# Designing a nanobody against a plasmid stabilization protein

Target, the plasmid stabilization protein from Planctomycetia: MKPTTLHEDAEAELCQALEYYAGQRPGLDGEFRREFEEALKRIRENPLTYAVEDDDGVRYCPLRRFPYTLVYVDLNDCVWVAAMAHQHRRPRYWAIRRPSV

Starting design, a nanobody numbered sequentially along its chain: QVQLQESGGGLVQAGGSLRLSCAVSGSIFSDALVGWYRQAPGKQREFVASITRGGGTFYRDSVKGRFTISRDNAKNTVYLQMNSLKPEDTAVYYCNAFNPFRWDTDGPESYWGQGTQVTVSS

Predicted structure:
């Protein structure tokens, strides 16, 4: 099972979501984090679980109870997460992001 | 084996300051998302602050402007500078290291320290 890596901006988006849900009610950030971890496990165990929707190799793993999607690419050496995308962000706002070489 | 050790807690008067440290042993520090959480008696653990690999910082609203999180990658240590402390900041403070980049069969690694007590008297 190959490692997952998050783009710096995806990591910031995760932290921003955790901060937001911590401010909404006690424990909600923990629920969000659990769903994020479960989604990350799913794409690590089988990166092909979610189909490529465009011709750029990008796949989308939505969270169940939260309006966020893991935007990821299955690379040779890792599963690369380009974004923790909130459903209200502009489509493909993360498209400029690139994995570290 | 990764271990986290918090230090710097104690008793302080309202309006005072404390600096917490989280020393992370092991090889995963540079890739870890590190955060501080706190838990008061009878309450759920709550997020306080986090810092990304690139130095981006995030805070719960009630501590913004009073607390500062920072990291020293050469020392594998994350700090929480707590200024203008209030009695409601009284809690056990926990460091958490989360590293989704480490490969294993059980999923992402998440580690917690044992906690350091912060008590703010009025």
């Amino acid at each position: 099972m190959k490692p997952t890596t998050l783009h710096e901006d995806a990591e910031a988006e995760l932290c921003q979501a955790l901060e937001y849900y911590a401010g909404q009610r006690p424990g909600l950030d923990g629920e969000f984090r659990r769903e994020f971890e479960e989604a990350l496990k799913r794409i690590r165990e089988n990166p092909l679980t979610y189909a490529v929707e465009d011709d750029d190799g990008v796949r989308y793993c939505p969270l169940r109870r939260f309006p966020y999607t893991l935007v990821y690419v299955d690379l040779n050496d890792c599963v690369w997460v380009a974004a923790m995308a909130h459903q209200h962000r502009r489509p493909r706002y993360w498209a400029i992001r690139r994995p570290s070489v | 084996q990764v271990q986290l050790q918090e230090s710097g807690g104690g008793l302080v008067q309202a309006g005072g300051s404390l600096r917490l440290s989280c020393a992370v042993s092991g090889s995963i520090f540079s890739d870890a998302l590190v955060g501080w959480y706190r838990q008061a008696p009878g309450k759920q653990r709550e997020f306080v602050a986090s810092i990304t690999r690139g130095g981006g910082t995030f805070y719960r609203d009630s501590v913004k402007g009073r607390f500062t999180i920072s990291r020293d990658n050469a020392k594998n240590t994350v700090y929480l500078q707590m200024n203008s402390l209030k009695p409601e900041d009284t809690a056990v403070y926990y460091c958490n290291a989360f590293n989704p980049f480490r490969w294993d069969t059980d999923g992402p690694e998440s580690y917690w320290g044992q906690g350091t007590q912060v008590t703010v008297s009025s």

Every structure and every change in binding described here was computed with a structure prediction model; nothing was measured in the laboratory.

## F98W + W103V

Together, F98W and W103V, both in CDR3, were predicted to make binding much stronger, and both were carried forward. The starting design had no reliably placed interface, so its old contacts could not be compared. In the new model, the binder's W98 lay against the target's L14, L18, R33, F36 and E37 and hydrogen-bonded to E37, while V103 rested on the target's R44. The broad aromatic ring of tryptophan probably suited this largely greasy patch, although the paired replacements leave their separate shares unknown.

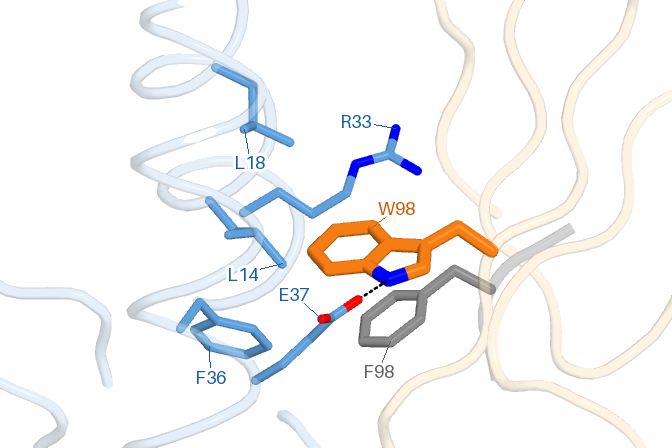
Close-up of F98W, with the old side chain in gray, the new one in orange and target residues L14, L18, R33, F36 and E37 in blue. Dashes in these pictures mark polar contacts in a single prediction; the text goes by what most predictions agree on, which may be fewer bonds.

## F101Y

Binding by the F101Y variant, altered in CDR3, was predicted to trail that of the best design so far, which was kept. F101 had packed against the target's L6, F36 and L40. Y101 held on to L6 and gained a hydrogen bond to E11, but lost F36 and L40. Nearby, the binder's V103 picked up contact with P3. The likely reason is polarity: tyrosine's hydroxyl group was less at home among greasy residues, and the new hydrogen bond did not make up for the lost packing.

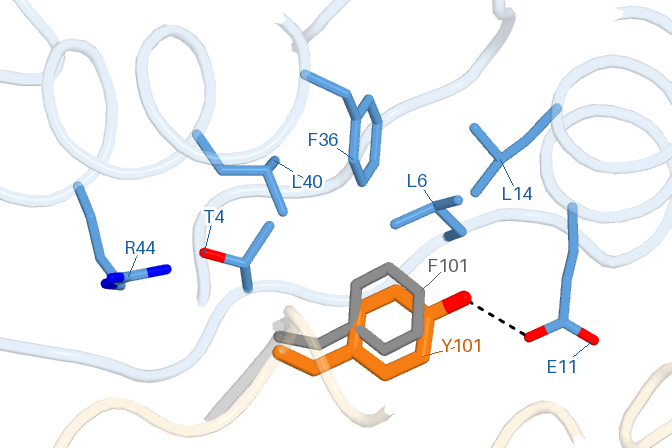
Close-up of F101Y with target residues T4, L6, E11, L14, F36, L40 and R44.

## F101G

With F101G, at the same CDR3 position, the binder's engagement with the target was expected to be impaired, and F101 was retained. The phenylalanine's packing on the target's L6, F36 and L40 disappeared. G101 made a hydrogen bond to T4 through its backbone, and the side chain of the binder's R53 formed one to the backbone of L6. Glycine has no side chain with which to cover a greasy surface, which probably outweighed these polar gains.

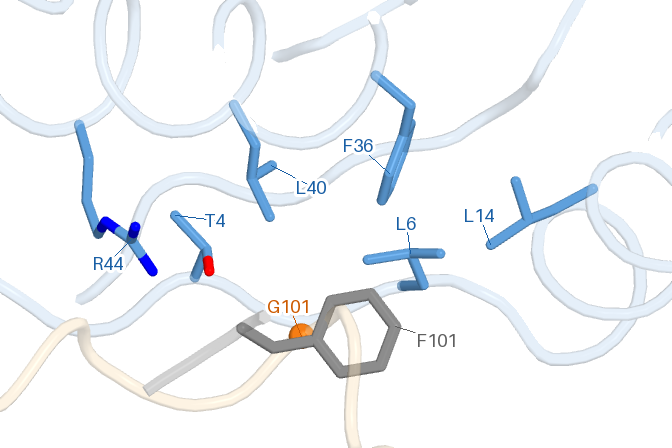
Close-up of F101G with target residues T4, L6, L14, F36, L40 and R44.

## Y59K + F101V + V103Q

For the variant combining Y59K in CDR2 with F101V and V103Q in CDR3, the interface was predicted to bind about as well as before, and the best design so far stayed unchanged. Position 59 made only slight contact with the target's E19 either way. V101 packed on T4 and L6, giving up F36 and L40, whereas Q103 kept R44, added a hydrogen bond to it and reached P3. Elsewhere, the binder's P100 gained packing on L6, and the backbones of R53 and R102 gained hydrogen bonds to E11 and R44. These gains may have offset the smaller side chain at 101, but the combination does not show how each replacement would fare alone.

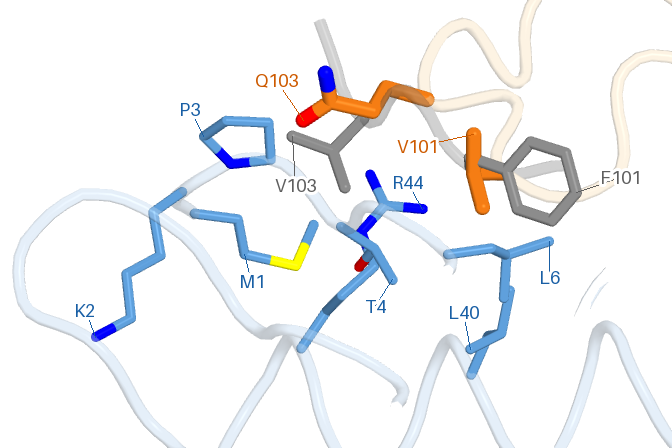
Close-up of F101V and V103Q with target residues M1, K2, P3, T4, L6, L40 and R44.

## P100Y

The P100Y variant, altered in CDR3, was predicted to show weaker binding than the best design so far, and P100 was kept. The proline had packed on the target's F36 and L40. Y100 kept both, added L6, E11 and L14, and formed a hydrogen bond to E11. On contacts alone this looked like an improvement, so they do not explain the result. It is a useful caution that a larger side chain with more neighbors need not give a better predicted interface.

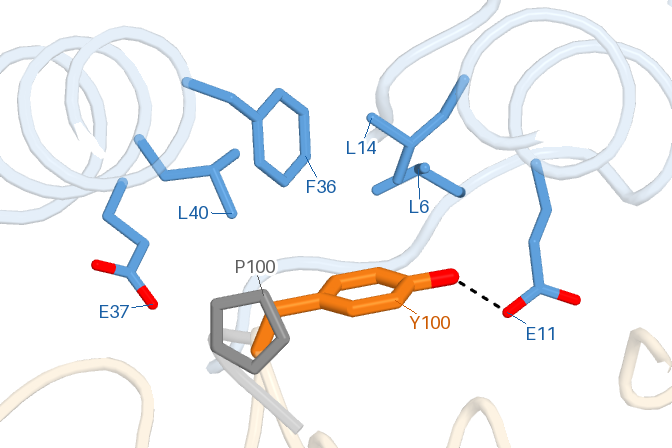
Close-up of P100Y with target residues L6, E11, L14, F36, E37 and L40.

## R53I + F58P

After R53I and F58P, both in CDR2, the binder was predicted to bind much more loosely, and neither was adopted. R53 had formed a salt bridge with the target's E11, and F58 had packed on A12, C15, Q16 and E19. The variant had no dependable placement on the target, so no new contacts could be assigned to I53 or P58. Isoleucine cannot supply arginine's charge, nor proline phenylalanine's aromatic ring, but the paired change does not reveal which loss, if either, was decisive.

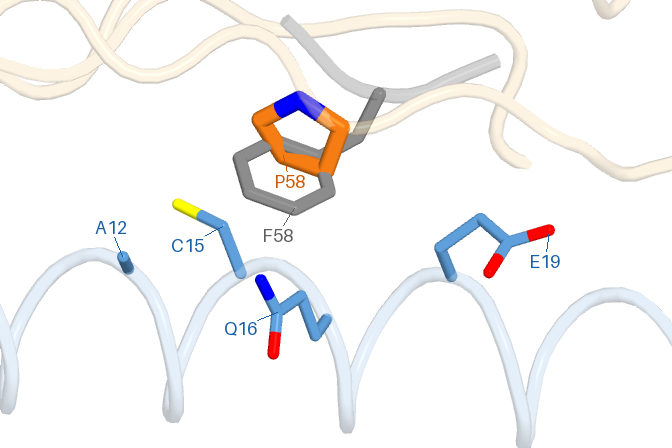
Close-up of F58P with target residues A12, C15, Q16 and E19.

## P100V

P100V, in CDR3, was predicted to make binding stronger, and V100 was carried forward. The proline's contacts with the target's F36 and L40 gave way to valine's contacts with L14 and F36. Around it, the binder's F101 gained C15 but lost L6, and D104 gained P3. Valine is a compact, greasy side chain that probably suited L14 and F36, though contacts were exchanged as much as added and explain the gain only in part.

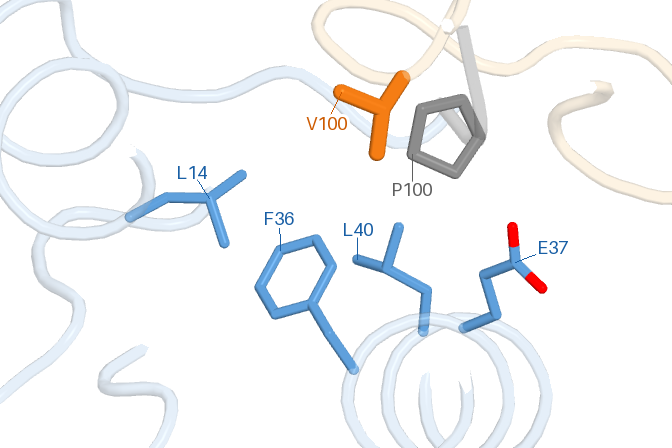
Close-up of P100V with target residues L14, F36, E37 and L40.

## V100D + D106E

Binding by the V100D + D106E variant, with both replacements in CDR3, was predicted to trail that of the best design so far by a wide margin, so V100 and D106 stayed. V100 had packed on the target's L14 and F36; D100 instead made a backbone-to-backbone hydrogen bond with T4. D106 had made slight contact with R44, and E106 had no lasting contact. The binder also shifted on the target. Its T52, F58 and W98 lost packing on C15, E19 and L18 respectively, while F101 gained R44 and the backbones of F47 and R53 gained hydrogen bonds to D29 and E11. A charged aspartate was probably a poor substitute for valine beside greasy residues, but D106E may have contributed.

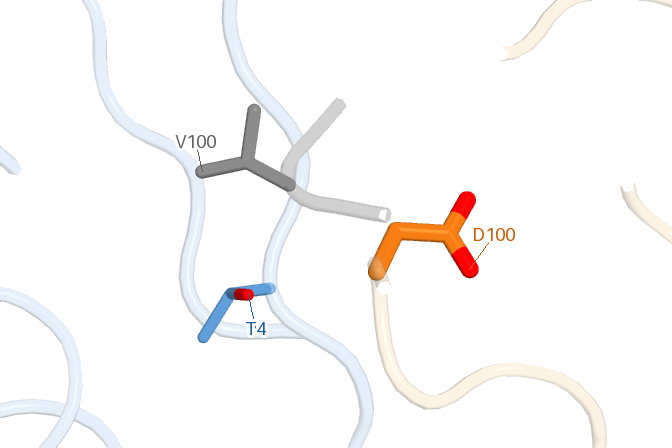
Close-up of V100D, with the old binder laid onto the new pose, and target residue T4.

## R53N + F58S

With R53N and F58S, both in CDR2, engagement with the target was predicted to be preserved, and the best design so far stood. N53 lost the salt bridge to the target's E11 and made only slight contact there. S58 gave up A12, C15 and Q16 but still packed on E19 and formed a hydrogen bond to it. The binder's V103 gained contact with R44, while F101 lost C15 and D104 lost P3. Serine's polar group may have partly compensated for the missing ring. As a pair, at least, these losses were tolerated, so losing the R53 salt bridge need not be ruinous.

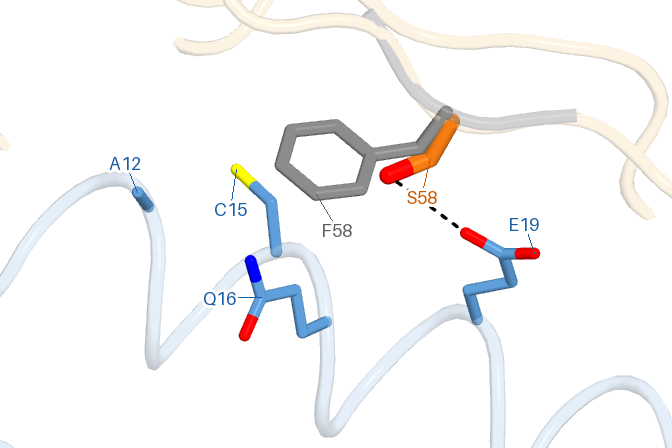
Close-up of F58S with target residues A12, C15, Q16 and E19.

## F58Y + E109Y + S110D

For the variant carrying F58Y in CDR2 with E109Y and S110D in CDR3, the interface was predicted to bind better, and all three replacements were carried forward. Y58 kept the target's C15, Q16 and E19 but lost A12. Y109 packed on E37, where E109 had made no lasting contact. S110 had only brushed R33; D110 formed salt bridges with R33 and R34, despite lying near the like-charged E37. The binder's Y37 gained a hydrogen bond to D29, the backbone of Y59 gained one to E19, and V103 packed on R44. K64 lost its salt bridge with E19, D61 moved away from that residue's like charge, and F101 lost C15. Opposite charges at 110 offer a plausible reason for the gain, but the three replacements were not separated.

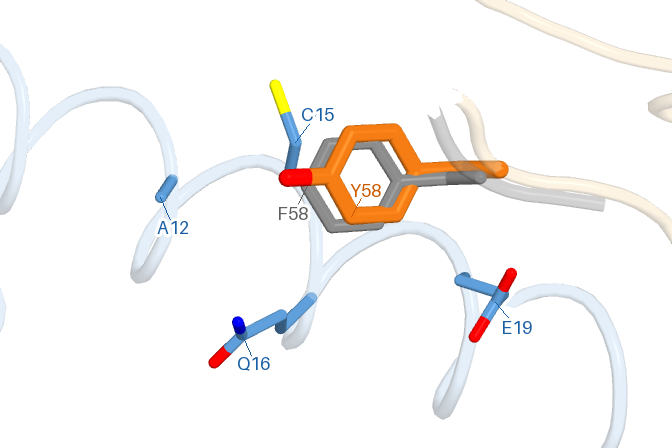
Close-up of F58Y with target residues A12, C15, Q16 and E19.

## D106N

The D106N variant, altered in CDR3, was predicted to show binding on par with the best design so far, and D106 was retained. In that design, D106 formed a salt bridge with the target's R44 but sat near the like-charged E45. N106 hydrogen-bonded to both and packed on K41, while the binder's V103 lost R44. Removing the charge probably cost an attraction and relieved a repulsion, consistent with little net change.

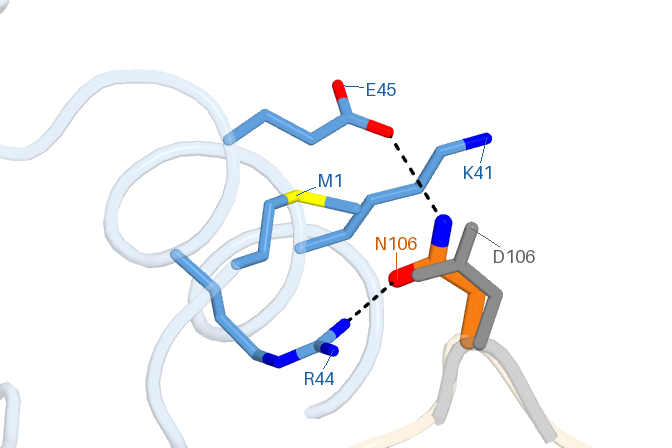
Close-up of D106N with target residues M1, K41, R44 and E45.

## F101L + D104G

After F101L and D104G, both in CDR3, the binder was predicted to bind more loosely, and F101 and D104 were kept. F101 had packed on the target's E11 and shared a backbone-to-backbone hydrogen bond with L6; L101 packed on T5 and made a backbone hydrogen bond to R44. D104 had packed on P3 and made a backbone hydrogen bond to R44, but G104 only grazed M1, K41 and R44. The binder's Y37, R102 and V103 lost contacts with D29, P3 and T4. T52, V100 and V103 gained packing on E11, L6 and E37. Glycine's missing side chain may have weakened this edge, though leucine's share cannot be isolated.

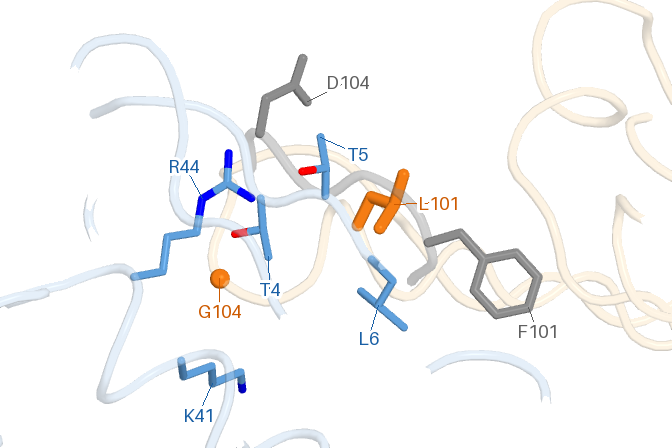
Close-up of F101L and D104G, with the old binder laid onto the new pose, and target residues T4, T5, L6, K41 and R44.

## V103R

V103R, in CDR3, was predicted to make binding weaker, and V103 was retained. Both side chains left the backbone-to-backbone hydrogen bond with the target's T4 intact. Valine had packed on R44, whereas R103 placed a second positive charge near it, and repulsion is the likely cost. The binder's R102 also lost P3, while D106 no longer sat near E45's like charge.

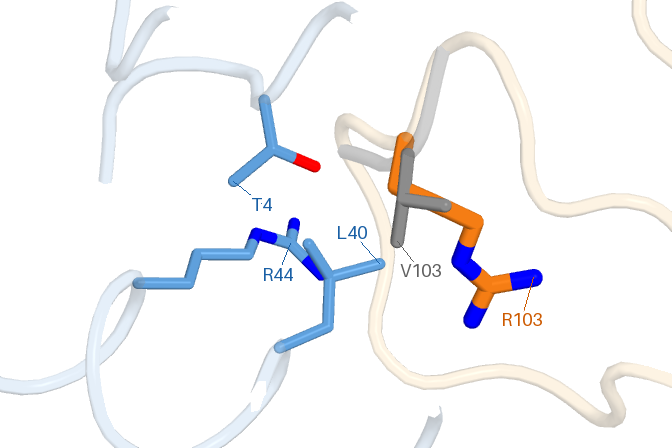
Close-up of V103R with target residues T4, L40 and R44.

## L33D + Y58K

Binding by the L33D + Y58K variant, altered in CDR1 and CDR2, was predicted to fall far short of the best design so far, which was kept. L33 had packed on the target's C15, and Y58 on C15, Q16 and E19. With D33 and K58, the model no longer settled on a credible placement. Two uncharged side chains had become charged, which may have disfavored burial near C15, but the replacements cannot be judged separately.

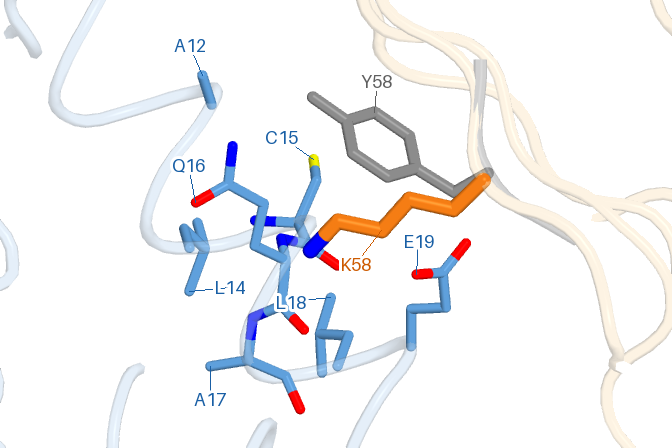
Close-up of Y58K, with the variant laid onto the earlier design's pose, and target residues A12, L14, C15, Q16, A17, L18 and E19.

## V103I + D104S

With V103I and D104S, both in CDR3, engagement with the target was predicted to be preserved, and the best design so far was unchanged. I103 retained the packing on the target's R44 and the backbone-to-backbone hydrogen bond with T4. S104 made only slight contact with M1, P3 and R44, losing D104's firmer hold on P3 and R44. The binder's D106 gained a salt bridge with K41, while F101 lost its backbone hydrogen bond with L6. Isoleucine's similar size and greasiness probably made it a close stand-in for valine.

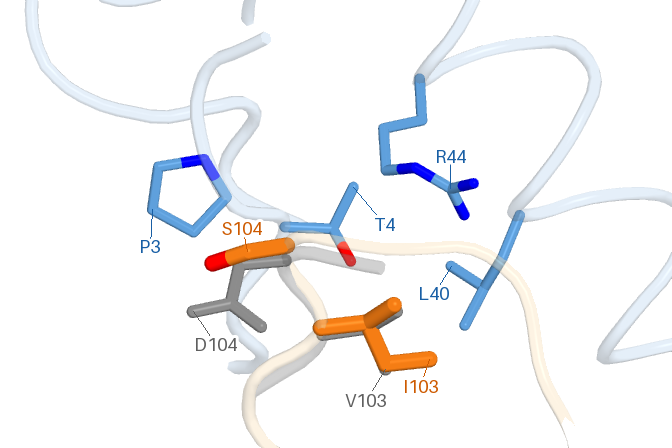
Close-up of V103I and D104S with target residues P3, T4, L40 and R44.

## W98H

For the W98H variant, altered in CDR3, the interface was predicted to bind much worse, and W98 was kept. H98 preserved the hydrogen bond to the target's E37 and the packing on R33, but lost L14, L18, F36 and its packing on E37. The binder's V103 also lost R44. Histidine's smaller, more polar ring probably could not replace tryptophan's greasy coverage, even with the hydrogen bond intact.

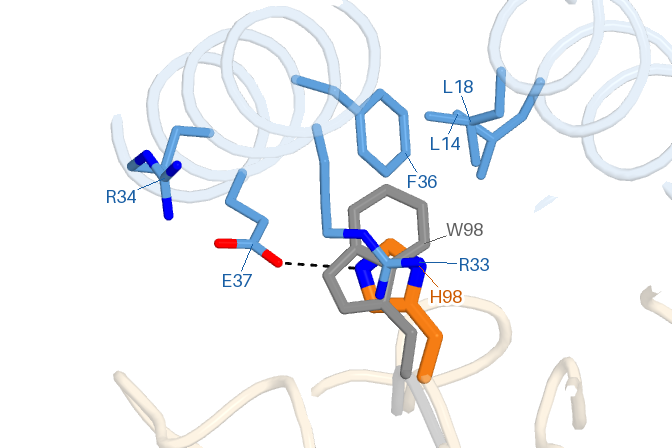
Close-up of W98H with target residues L14, L18, R33, R34, F36 and E37.

## Y59H + R102F + D104L

The variant joining Y59H in CDR2 with R102F and D104L in CDR3 was predicted to show binding on par with the best design so far, and none of the three was adopted. H59 kept the backbone hydrogen bond to the target's E19, F102 kept P3, and L104 kept both P3 and the backbone hydrogen bond to R44. The binder's D106 gained packing on K41, while the backbones of F101 and T105 lost hydrogen bonds to L6 and R44. The largely unchanged direct contacts fit the similar prediction.

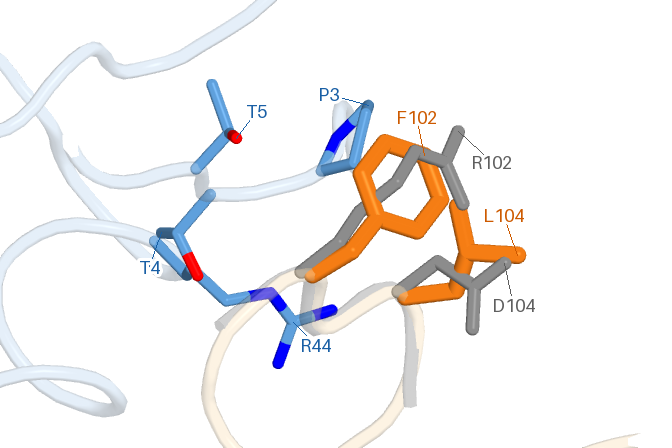
Close-up of R102F and D104L with target residues P3, T4, T5 and R44.

## The best design overall

The best overall was the design completed by F58Y + E109Y + S110D, which also carried F98W, W103V and P100V. It was predicted to bind far better than the starting design, through a confidently modelled interface.

Final design: QVQLQESGGGLVQAGGSLRLSCAVSGSIFSDALVGWYRQAPGKQREFVASITRGGGTYYRDSVKGRFTISRDNAKNTVYLQMNSLKPEDTAVYYCNAWNVFRVDTDGPYDYWGQGTQVTVSS

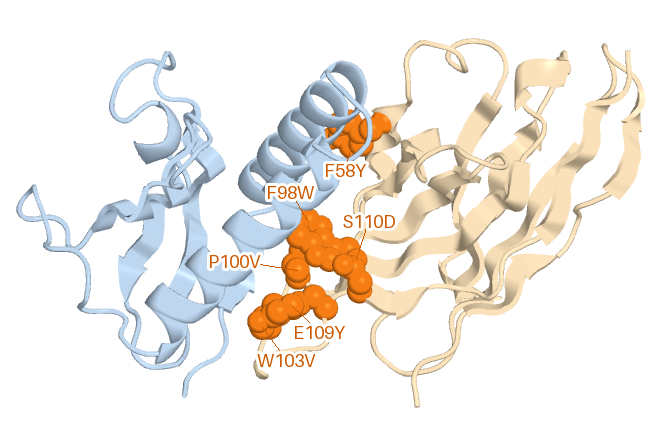
The whole final complex, with the target in pale blue, the binder in pale orange and the side chains that differ from the start as orange spheres.

## What this target wants from a binder

The predictions favor a large aromatic side chain at position 98, above all tryptophan, covering the target's L14, L18 and F36 while hydrogen-bonding to E37. Histidine kept that bond and still fared much worse. At position 100 they favor compact, greasy valine over proline or bulky tyrosine; aspartate appeared only in a much weaker pair.

Phenylalanine remains the favored choice at 101, since tyrosine and glycine each weakened predicted binding alone. Valine was tolerated within a combination, and leucine was tested only alongside D104G. At 103, valine suits the space by R44, isoleucine looks interchangeable, and arginine is best avoided because of its like charge. Glutamine was also tolerated in a combination.

In CDR2, tyrosine at 58 belongs to the best design, but serine passed in a pair, so an aromatic ring is not strictly required. Proline and lysine there, like aspartate at 33, appeared only in pairs that lost a credible placement. Arginine at 53 offers a salt bridge to E11, though asparagine was tolerated alongside F58S.

Toward the end of CDR3, aspartate at 110 can pair with R33 and R34, and tyrosine at 109 can cover E37; their benefit was seen only together with F58Y. Position 106 accepted aspartate or asparagine. Positions 59, 102 and 104 look more permissive, although the evidence comes from combinations, and glycine at 104 remains doubtful. Overall, the predictions favor greasy coverage at the center, acidic groups near the target's arginines, and no added positive charge beside R44.